Mutations in a nanobody designed against a DUF3764 protein

The nanobody covers a surface of helices and neighbouring strand on a DUF3764 domain-containing protein from Rhodobacterales. All structures and effects described here are computed predictions, untested by experiment.

Target sequence: MKTQVMTFNISNTFEEWVESFDSHRELQAAAGMMPLFRGPHEDDPQKVCVVIQVEDDAKLAAFMAENEASILESGHLLHTTESNTYL

Starting nanobody: QVQLQESGGGLVQPGGSLRLSCAASGRIDGFYQMSWFRQAPGKEREFVAVATRGGSATFYADSVQGRFTVSRDDAKNTVYLQMNSLKPEDTAVYYCAIIYFSASRGVQHYWGQGTQVTVSA

Backbone model:
């Protein structure tokens, strides 16, 4: 079990992005992923932080591959993603 | 591990067109997404366009929307940028970029060496 602290930019409003993010809760759980936090940066609502527990990197990569189009449509700009992993 | 090679840059007149390509090679054991960036002299590198695998979804910077088209050939691990109606402000080094979700090493970013696009009368 790893904890990832991810930051990224979004192309939608935070309200639109969070609705989409929360709608993936069951898919995330099935992939061994558990969100602990999601919120906007205090000075820039187009910057988002997600803290998420993942069972392993392979499951995260598979989730991203299976959901790439819906993730882009939610506004998550993957190319802006930075991640730091904690154990 | 992953190598990126851009091509297709050059000198064109305003209103002209160019097509850039970027081939990814090397060992890939996870998921990756390919995108285009550009950097004009004295400016920060900026996002241009991204396409998902299979080309089912795309996203563009406002400054290029309607003029540029991004596409992919998944069999060749290659992304393309068709640039139409080029303007002098499109002059920049264009970079291919990958965000890579490795099955063993987490999230990583790779950049190509860039290809020069110059739009001048």
């Amino acid at each position: 079990m790893k904890t990832q602290v991810m930051t990224f930019n979004i192309s939608n409003t935070f309200e639109e992005w969070v609705e989409s993010f929360d709608s993936h809760r069951e898919l995330q759980a099935a992939a061994g992923m558990m969100p602990l936090f999601r919120g906007p940066h205090e000075d820039d609502p187009q910057k988002v932080c997600v803290v998420i527990q993942v069972e392993d990197d392979a499951k995260l990569a598979a989730f991203m591959a299976e959901n790439e189009a819906s993730i882009l449509e939610s506004g998550h700009l993957l190319h802006t993603t930075e991640s730091n992993t904690y154990l | 591990q992953v190598q990126l090679q851009e091509s297709g840059g050059g000198l064109v007149q305003p209103g002209g067109s160019l097509r850039l390509s970027c081939a990814a090679s090397g060992r890939i054991d996870g998921f990756y997404q390919m995108s285009w960036f550009r950097q004009a002299p004295g400016k920060e590198r900026e996002f241009v366009a991204v396409a998902t695998r299979g080309g089912s979804a795309t996203f563009y910077a406002d400054s290029v929307q309607g003029r540029f088209t991004v596409s992919r050939d998944d069999a060749k691990n290659t992304v393309y940028l068709q640039m139409n109606s080029l303007k002098p402000e499109d002059t920049a080094v264009y970079y291919c970029a990958i965000i890579y979700f490795s099955a063993s090493r987490g999230v990583q970013h790779y950049w190509g060496q860039g290809t020069q696009v110059t739009v001048s009368a």

Numbering is sequential along each chain, without an antibody scheme, and residues belong to the binder unless marked as the target's. Initially, F31 in CDR1 and F101 in CDR3 rest on a hydrophobic patch that includes target M64 and L78. CDR2 meets target E68 and L72, while framework F37 and F47 touch target H79. Each variant is made from, and compared with, the best design so far, called the incumbent.

When A57T in CDR2 and G106A in CDR3 are introduced, predicted binding is greatly weakened. A57 lies against target A69, and G106 grazes target D57. The variant has no reliable bound model, so neither enlargement can be singled out.

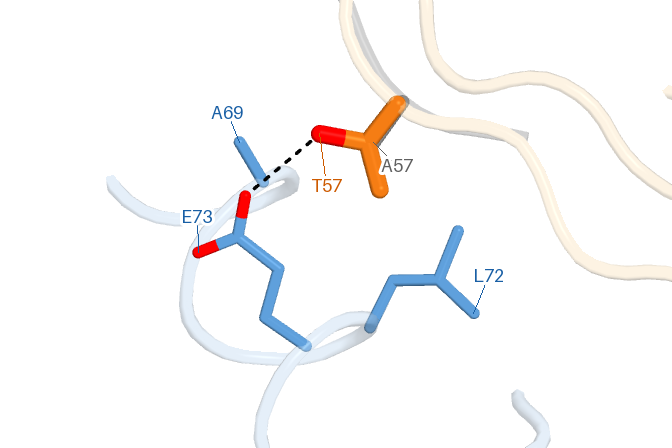
A57T near target A69, L72 and E73, with the old side chain gray, the new one orange and target residues blue. The close-ups each come from a single predicted structure, whose polar contacts are dashed; the discussion ignores those that don't recur across predictions.

If Q33R is made in CDR1, the incumbent is expected to remain much the better binder. Q33 hydrogen-bonds to target E68 and touches target L78. Arginine could in principle pair with the glutamate, but no dependable complex emerges, perhaps because its long, charged side chain fits poorly beside the leucine.

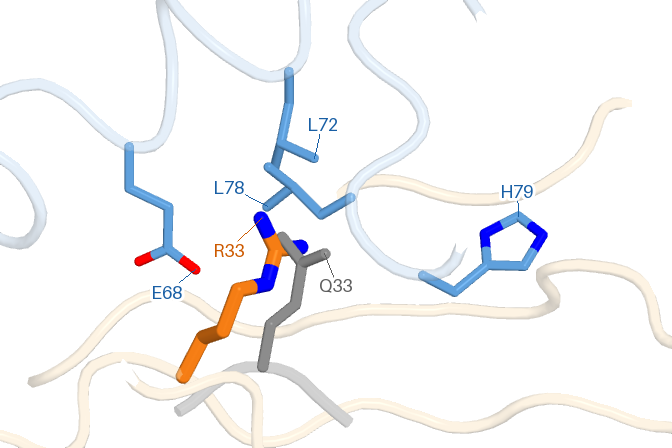
Q33R with target E68, L72, L78 and H79.

For T52I in CDR2, the computed verdict is beneficial, and this variant becomes the incumbent. Threonine contacts target E68 and L72, whereas isoleucine contacts target E68 and A69. A larger, nonpolar side chain plausibly covers this helical surface better.

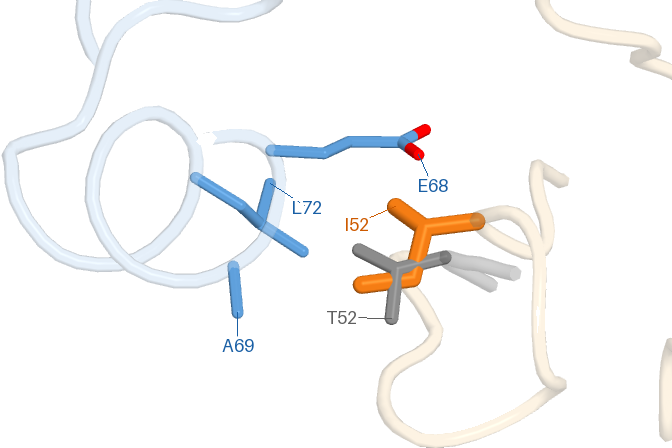
T52I beside target E68, A69 and L72.

All told, the I52N variant is predicted to bind far more weakly. Asparagine hydrogen-bonds to target E68, but the bonds from Q33 and the R53 backbone to that glutamate disappear. The new polar contact seems a poor exchange for these and for the nonpolar bulk of isoleucine.

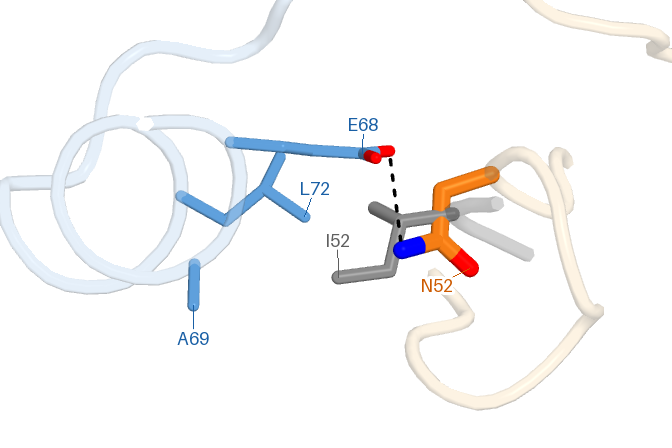
I52N beside target E68, A69 and L72.

When S102D enters CDR3, modelled binding falls sharply. S102 hydrogen-bonds to target D57 and, through its backbone, to target Q4. The variant cannot be placed reliably, and repulsion between the two aspartates is a likely cause.

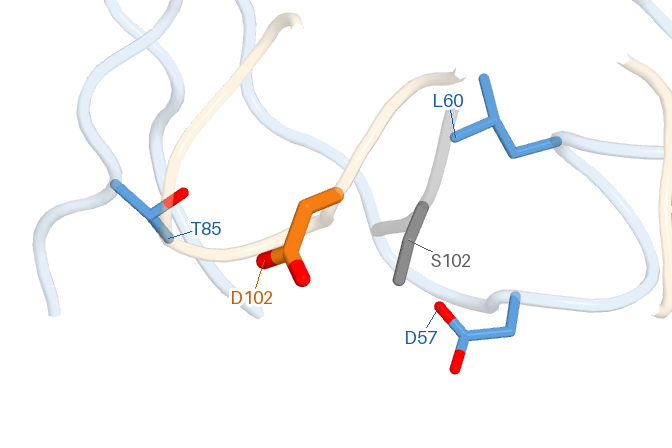
S102D, overlaid on the incumbent's pose, with target D57, L60 and T85.

If F31D goes ahead, the incumbent is predicted to stay far ahead. F31 lies against target A61, M64, A65, E68 and L78, whereas the variant finds no convincing bound position. Aspartate presumably sacrifices the ring's packing while bringing charge to a largely nonpolar patch.

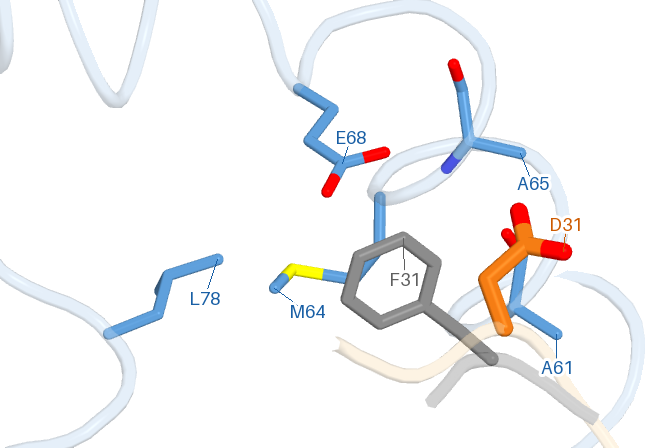
F31D, overlaid on the incumbent's pose, with target A61, M64, A65, E68 and L78.

For Q33I with F101W, the predicted verdict is favourable, and both are carried forward. Position 33 gives up its hydrogen bond to target E68, keeps target L78 and adds target H79. Tryptophan meets target M64, L78 and T81, as phenylalanine does. Fuller hydrophobic coverage may explain the gain, though this comparison cannot apportion it.

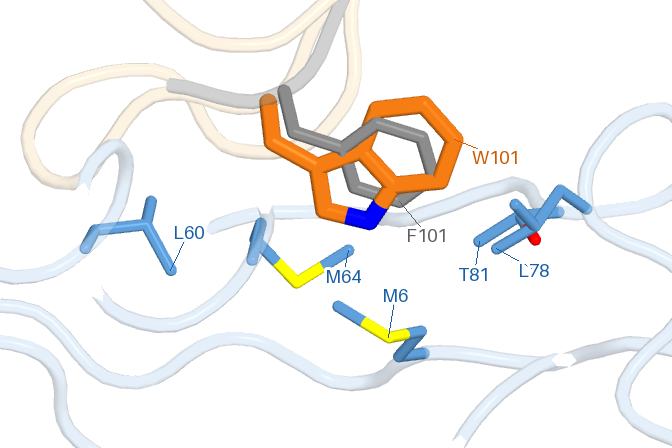
F101W with target M6, L60, M64, L78 and T81.

Overall, the variant with F31L and I52L binds much more weakly in the model. L31 retains target M64 but loses target A65 and L78, and positions 52 and 101 also part from target L78. Hydrophobicity alone appears insufficient without the shape to cover that leucine, although either mutation could be responsible.

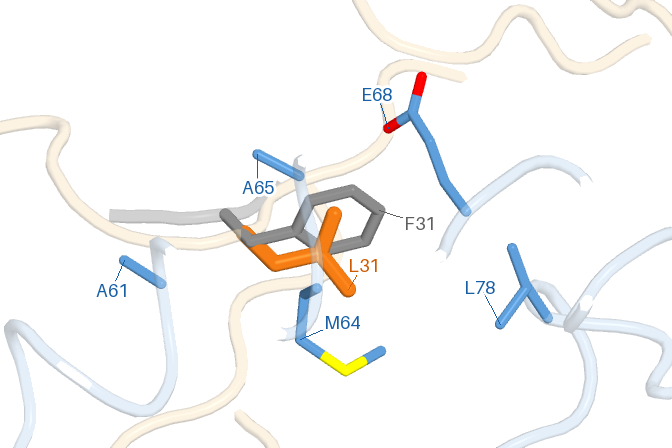
F31L with target A61, M64, A65, E68 and L78.

When V50I is introduced into CDR2, predicted binding is weakened. Both side chains touch target H79, but I33 loses that contact and F31 loses target L78. The extra carbon may nudge neighbouring residues out of place.

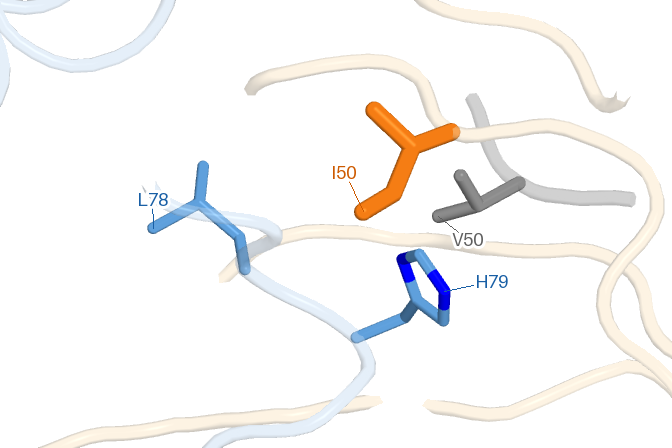
V50I beside target L78 and H79.

If I52T and W101F restore those two starting residues, the incumbent is expected to be the better binder. T52 gains a hydrogen bond to target E68 but loses target L78, while F101 keeps the tryptophan's partners. Both mutations shrink the nonpolar surface, which may account for the decline.

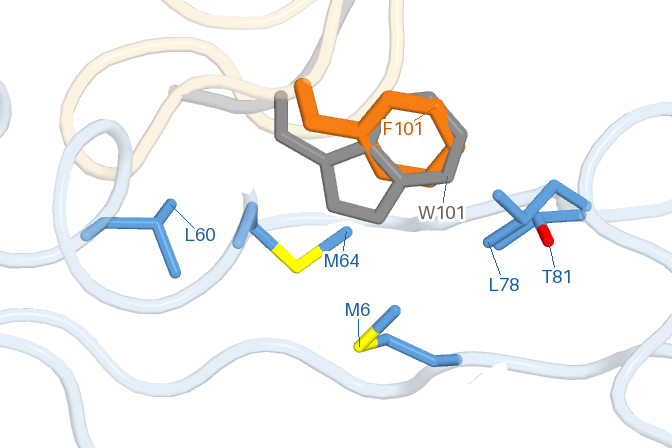
W101F with target M6, L60, M64, L78 and T81.

The computed verdict on G54S in CDR2 is beneficial, and the mutation joins the incumbent. Neither residue touches the target steadily, but nearby S56 acquires a hydrogen bond to target E68. Serine, being less flexible than glycine, may act indirectly by settling the loop.

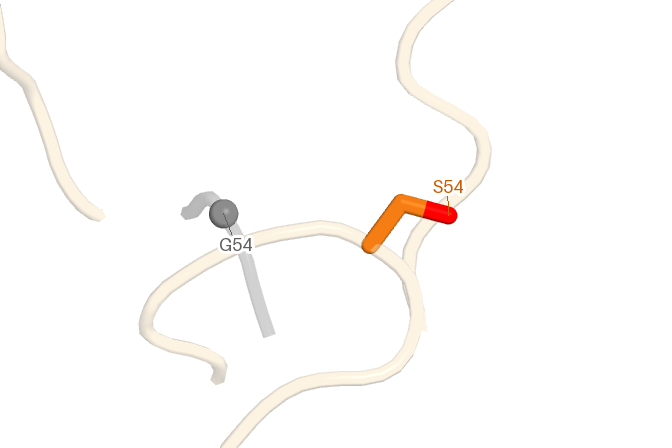
G54S, with the previous binder overlaid on the new pose and no target residue close enough to draw.

All told, the G106L variant has much weaker predicted binding. Glycine only brushes target Q4, S83 and T85. Leucine presses against target Q4 and L60, but the backbones of S102 and A103 lose their hydrogen bonds to target Q4, suggesting that its bulk displaces CDR3.

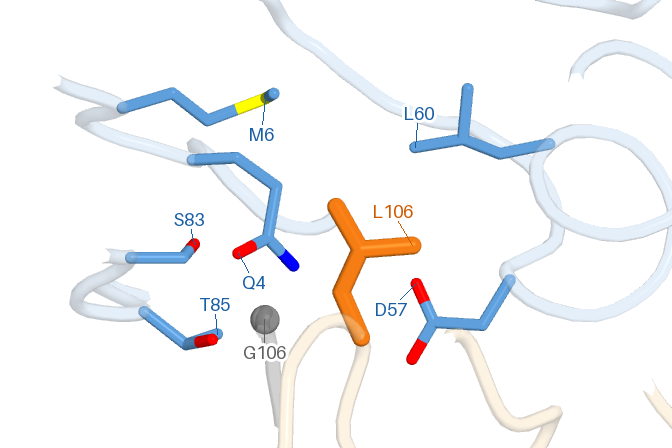
G106L with target Q4, M6, D57, L60, S83 and T85.

When A103T is placed in CDR3, computed binding is greatly weakened. Alanine nestles against target V54, D56 and D57, with backbone hydrogen bonds to target Q4 and D57. Threonine instead bonds backbone to backbone with target A58, and V107 loses its bond to target S83. The branched side chain appears too large for the original site.

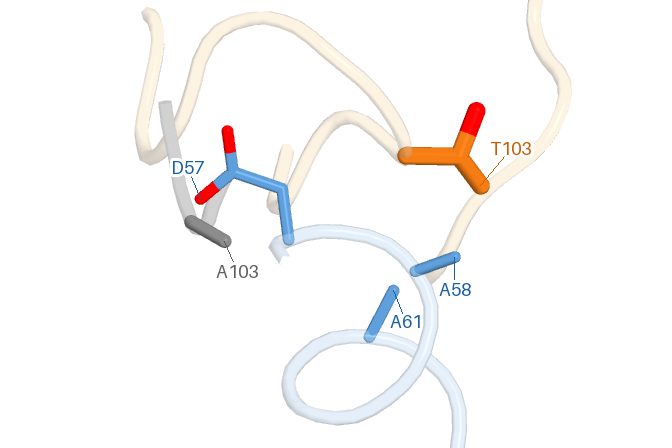
A103T, with the incumbent overlaid on the new pose, near target D57, A58 and A61.

If S102T is made, the incumbent is roughly matched in predicted binding, and it is retained. Threonine preserves the backbone hydrogen bond to target Q4. The position seems to accept a small neutral side chain where it rejects aspartate.

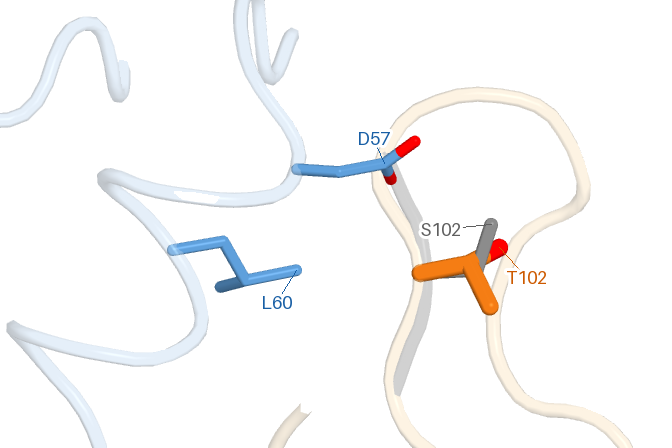
S102T beside target D57 and L60.

For I33G with I99L, the modelled verdict is strongly detrimental. Both isoleucines, in CDR1 and CDR3 respectively, contact target H79, and neither replacement does. G33 makes a backbone hydrogen bond to target E68, L99 merely skims target L78 and T81, and F31 loses its packing. The hydrophobic centre appears disrupted, with each mutation's share unresolved.

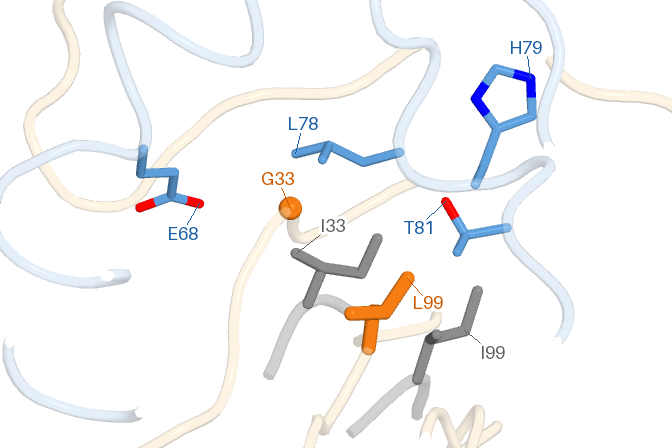
I33G and I99L with target E68, L78, H79 and T81.

On balance, the G106S variant is expected to bind far more weakly. Serine adds a hydrogen bond to target T85, yet S102 and A103 again lose theirs to target Q4. Since leucine does likewise, the loop probably depends on the small size or backbone freedom of glycine.

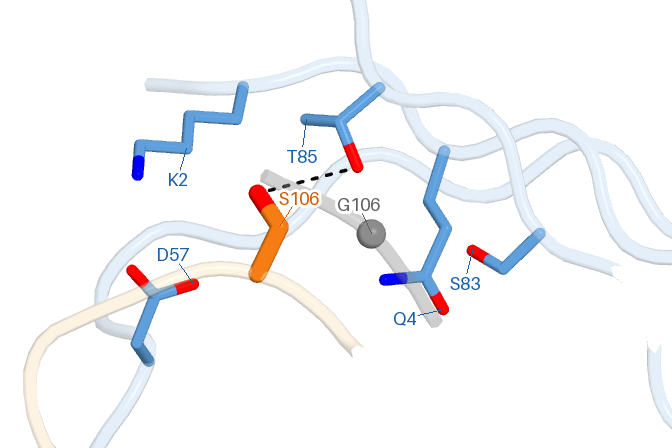
G106S with target K2, Q4, D57, S83 and T85.

When W101F is introduced alone, predicted binding is much weakened. Both rings touch target M64, L78 and T81, so the partners do not explain the loss. This comparison isolates the value of tryptophan in the incumbent, where its broader ring may fill the site more completely.

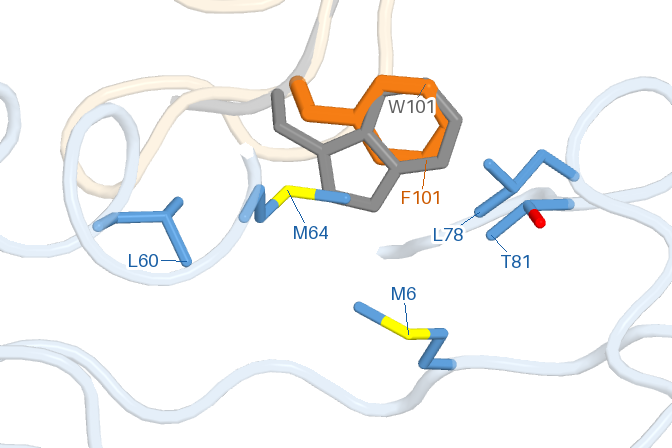
W101F near target M6, L60, M64, L78 and T81.

If I99T and W101R go ahead, the incumbent is predicted to remain far superior. I99 contacts target H79 and W101 covers target M64, L78 and T81, but the variant yields no trustworthy complex. Polar and charged replacements probably suit this patch poorly, although their effects cannot be separated.

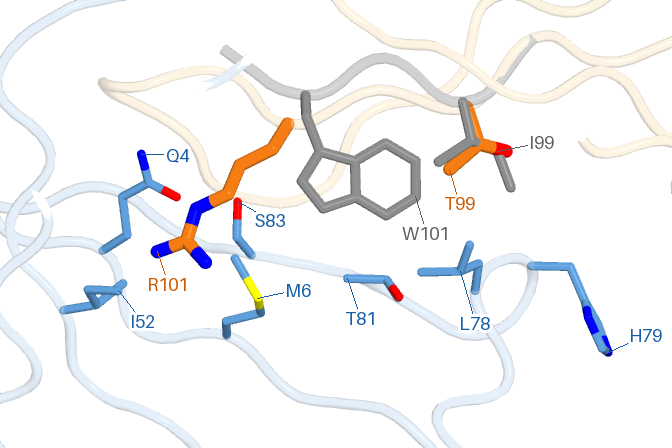
W101R and I99T, overlaid on the incumbent's pose, near target Q4, M6, L78, H79 and T81.

The best design carries Q33I, T52I, G54S and F101W. Its interface is modelled with confidence, and it is predicted to bind far better than the starting nanobody.

Final sequence: QVQLQESGGGLVQPGGSLRLSCAASGRIDGFYIMSWFRQAPGKEREFVAVAIRSGSATFYADSVQGRFTVSRDDAKNTVYLQMNSLKPEDTAVYYCAIIYWSASRGVQHYWGQGTQVTVSA

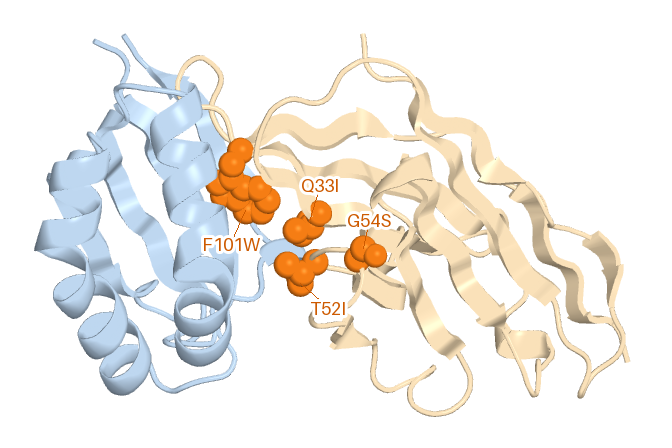
The final complex, with the target pale blue, the binder pale orange and side chains changed from the start as orange spheres.

Against this target, the predictions favour close hydrophobic coverage of target M64, L78 and H79. Aromatic F31 and W101 supply it together with aliphatic I33, V50, I52 and I99, although the isoleucines at 33 and 99 are assessed only in paired mutations. Fit matters as well as size, since tryptophan is preferred to phenylalanine at 101, but valine to isoleucine at 50. At the rim, target E68 takes a salt bridge from R53 and a hydrogen bond from S56, apparently helped by serine at 54.

In CDR3, the predictions favour serine or threonine at 102, alanine at 103 and glycine at 106, which preserve backbone hydrogen bonds to target Q4. They disfavour charge in the hydrophobic centre, an acidic residue beside target D57, and new side-chain contacts gained at the expense of existing backbone bonds.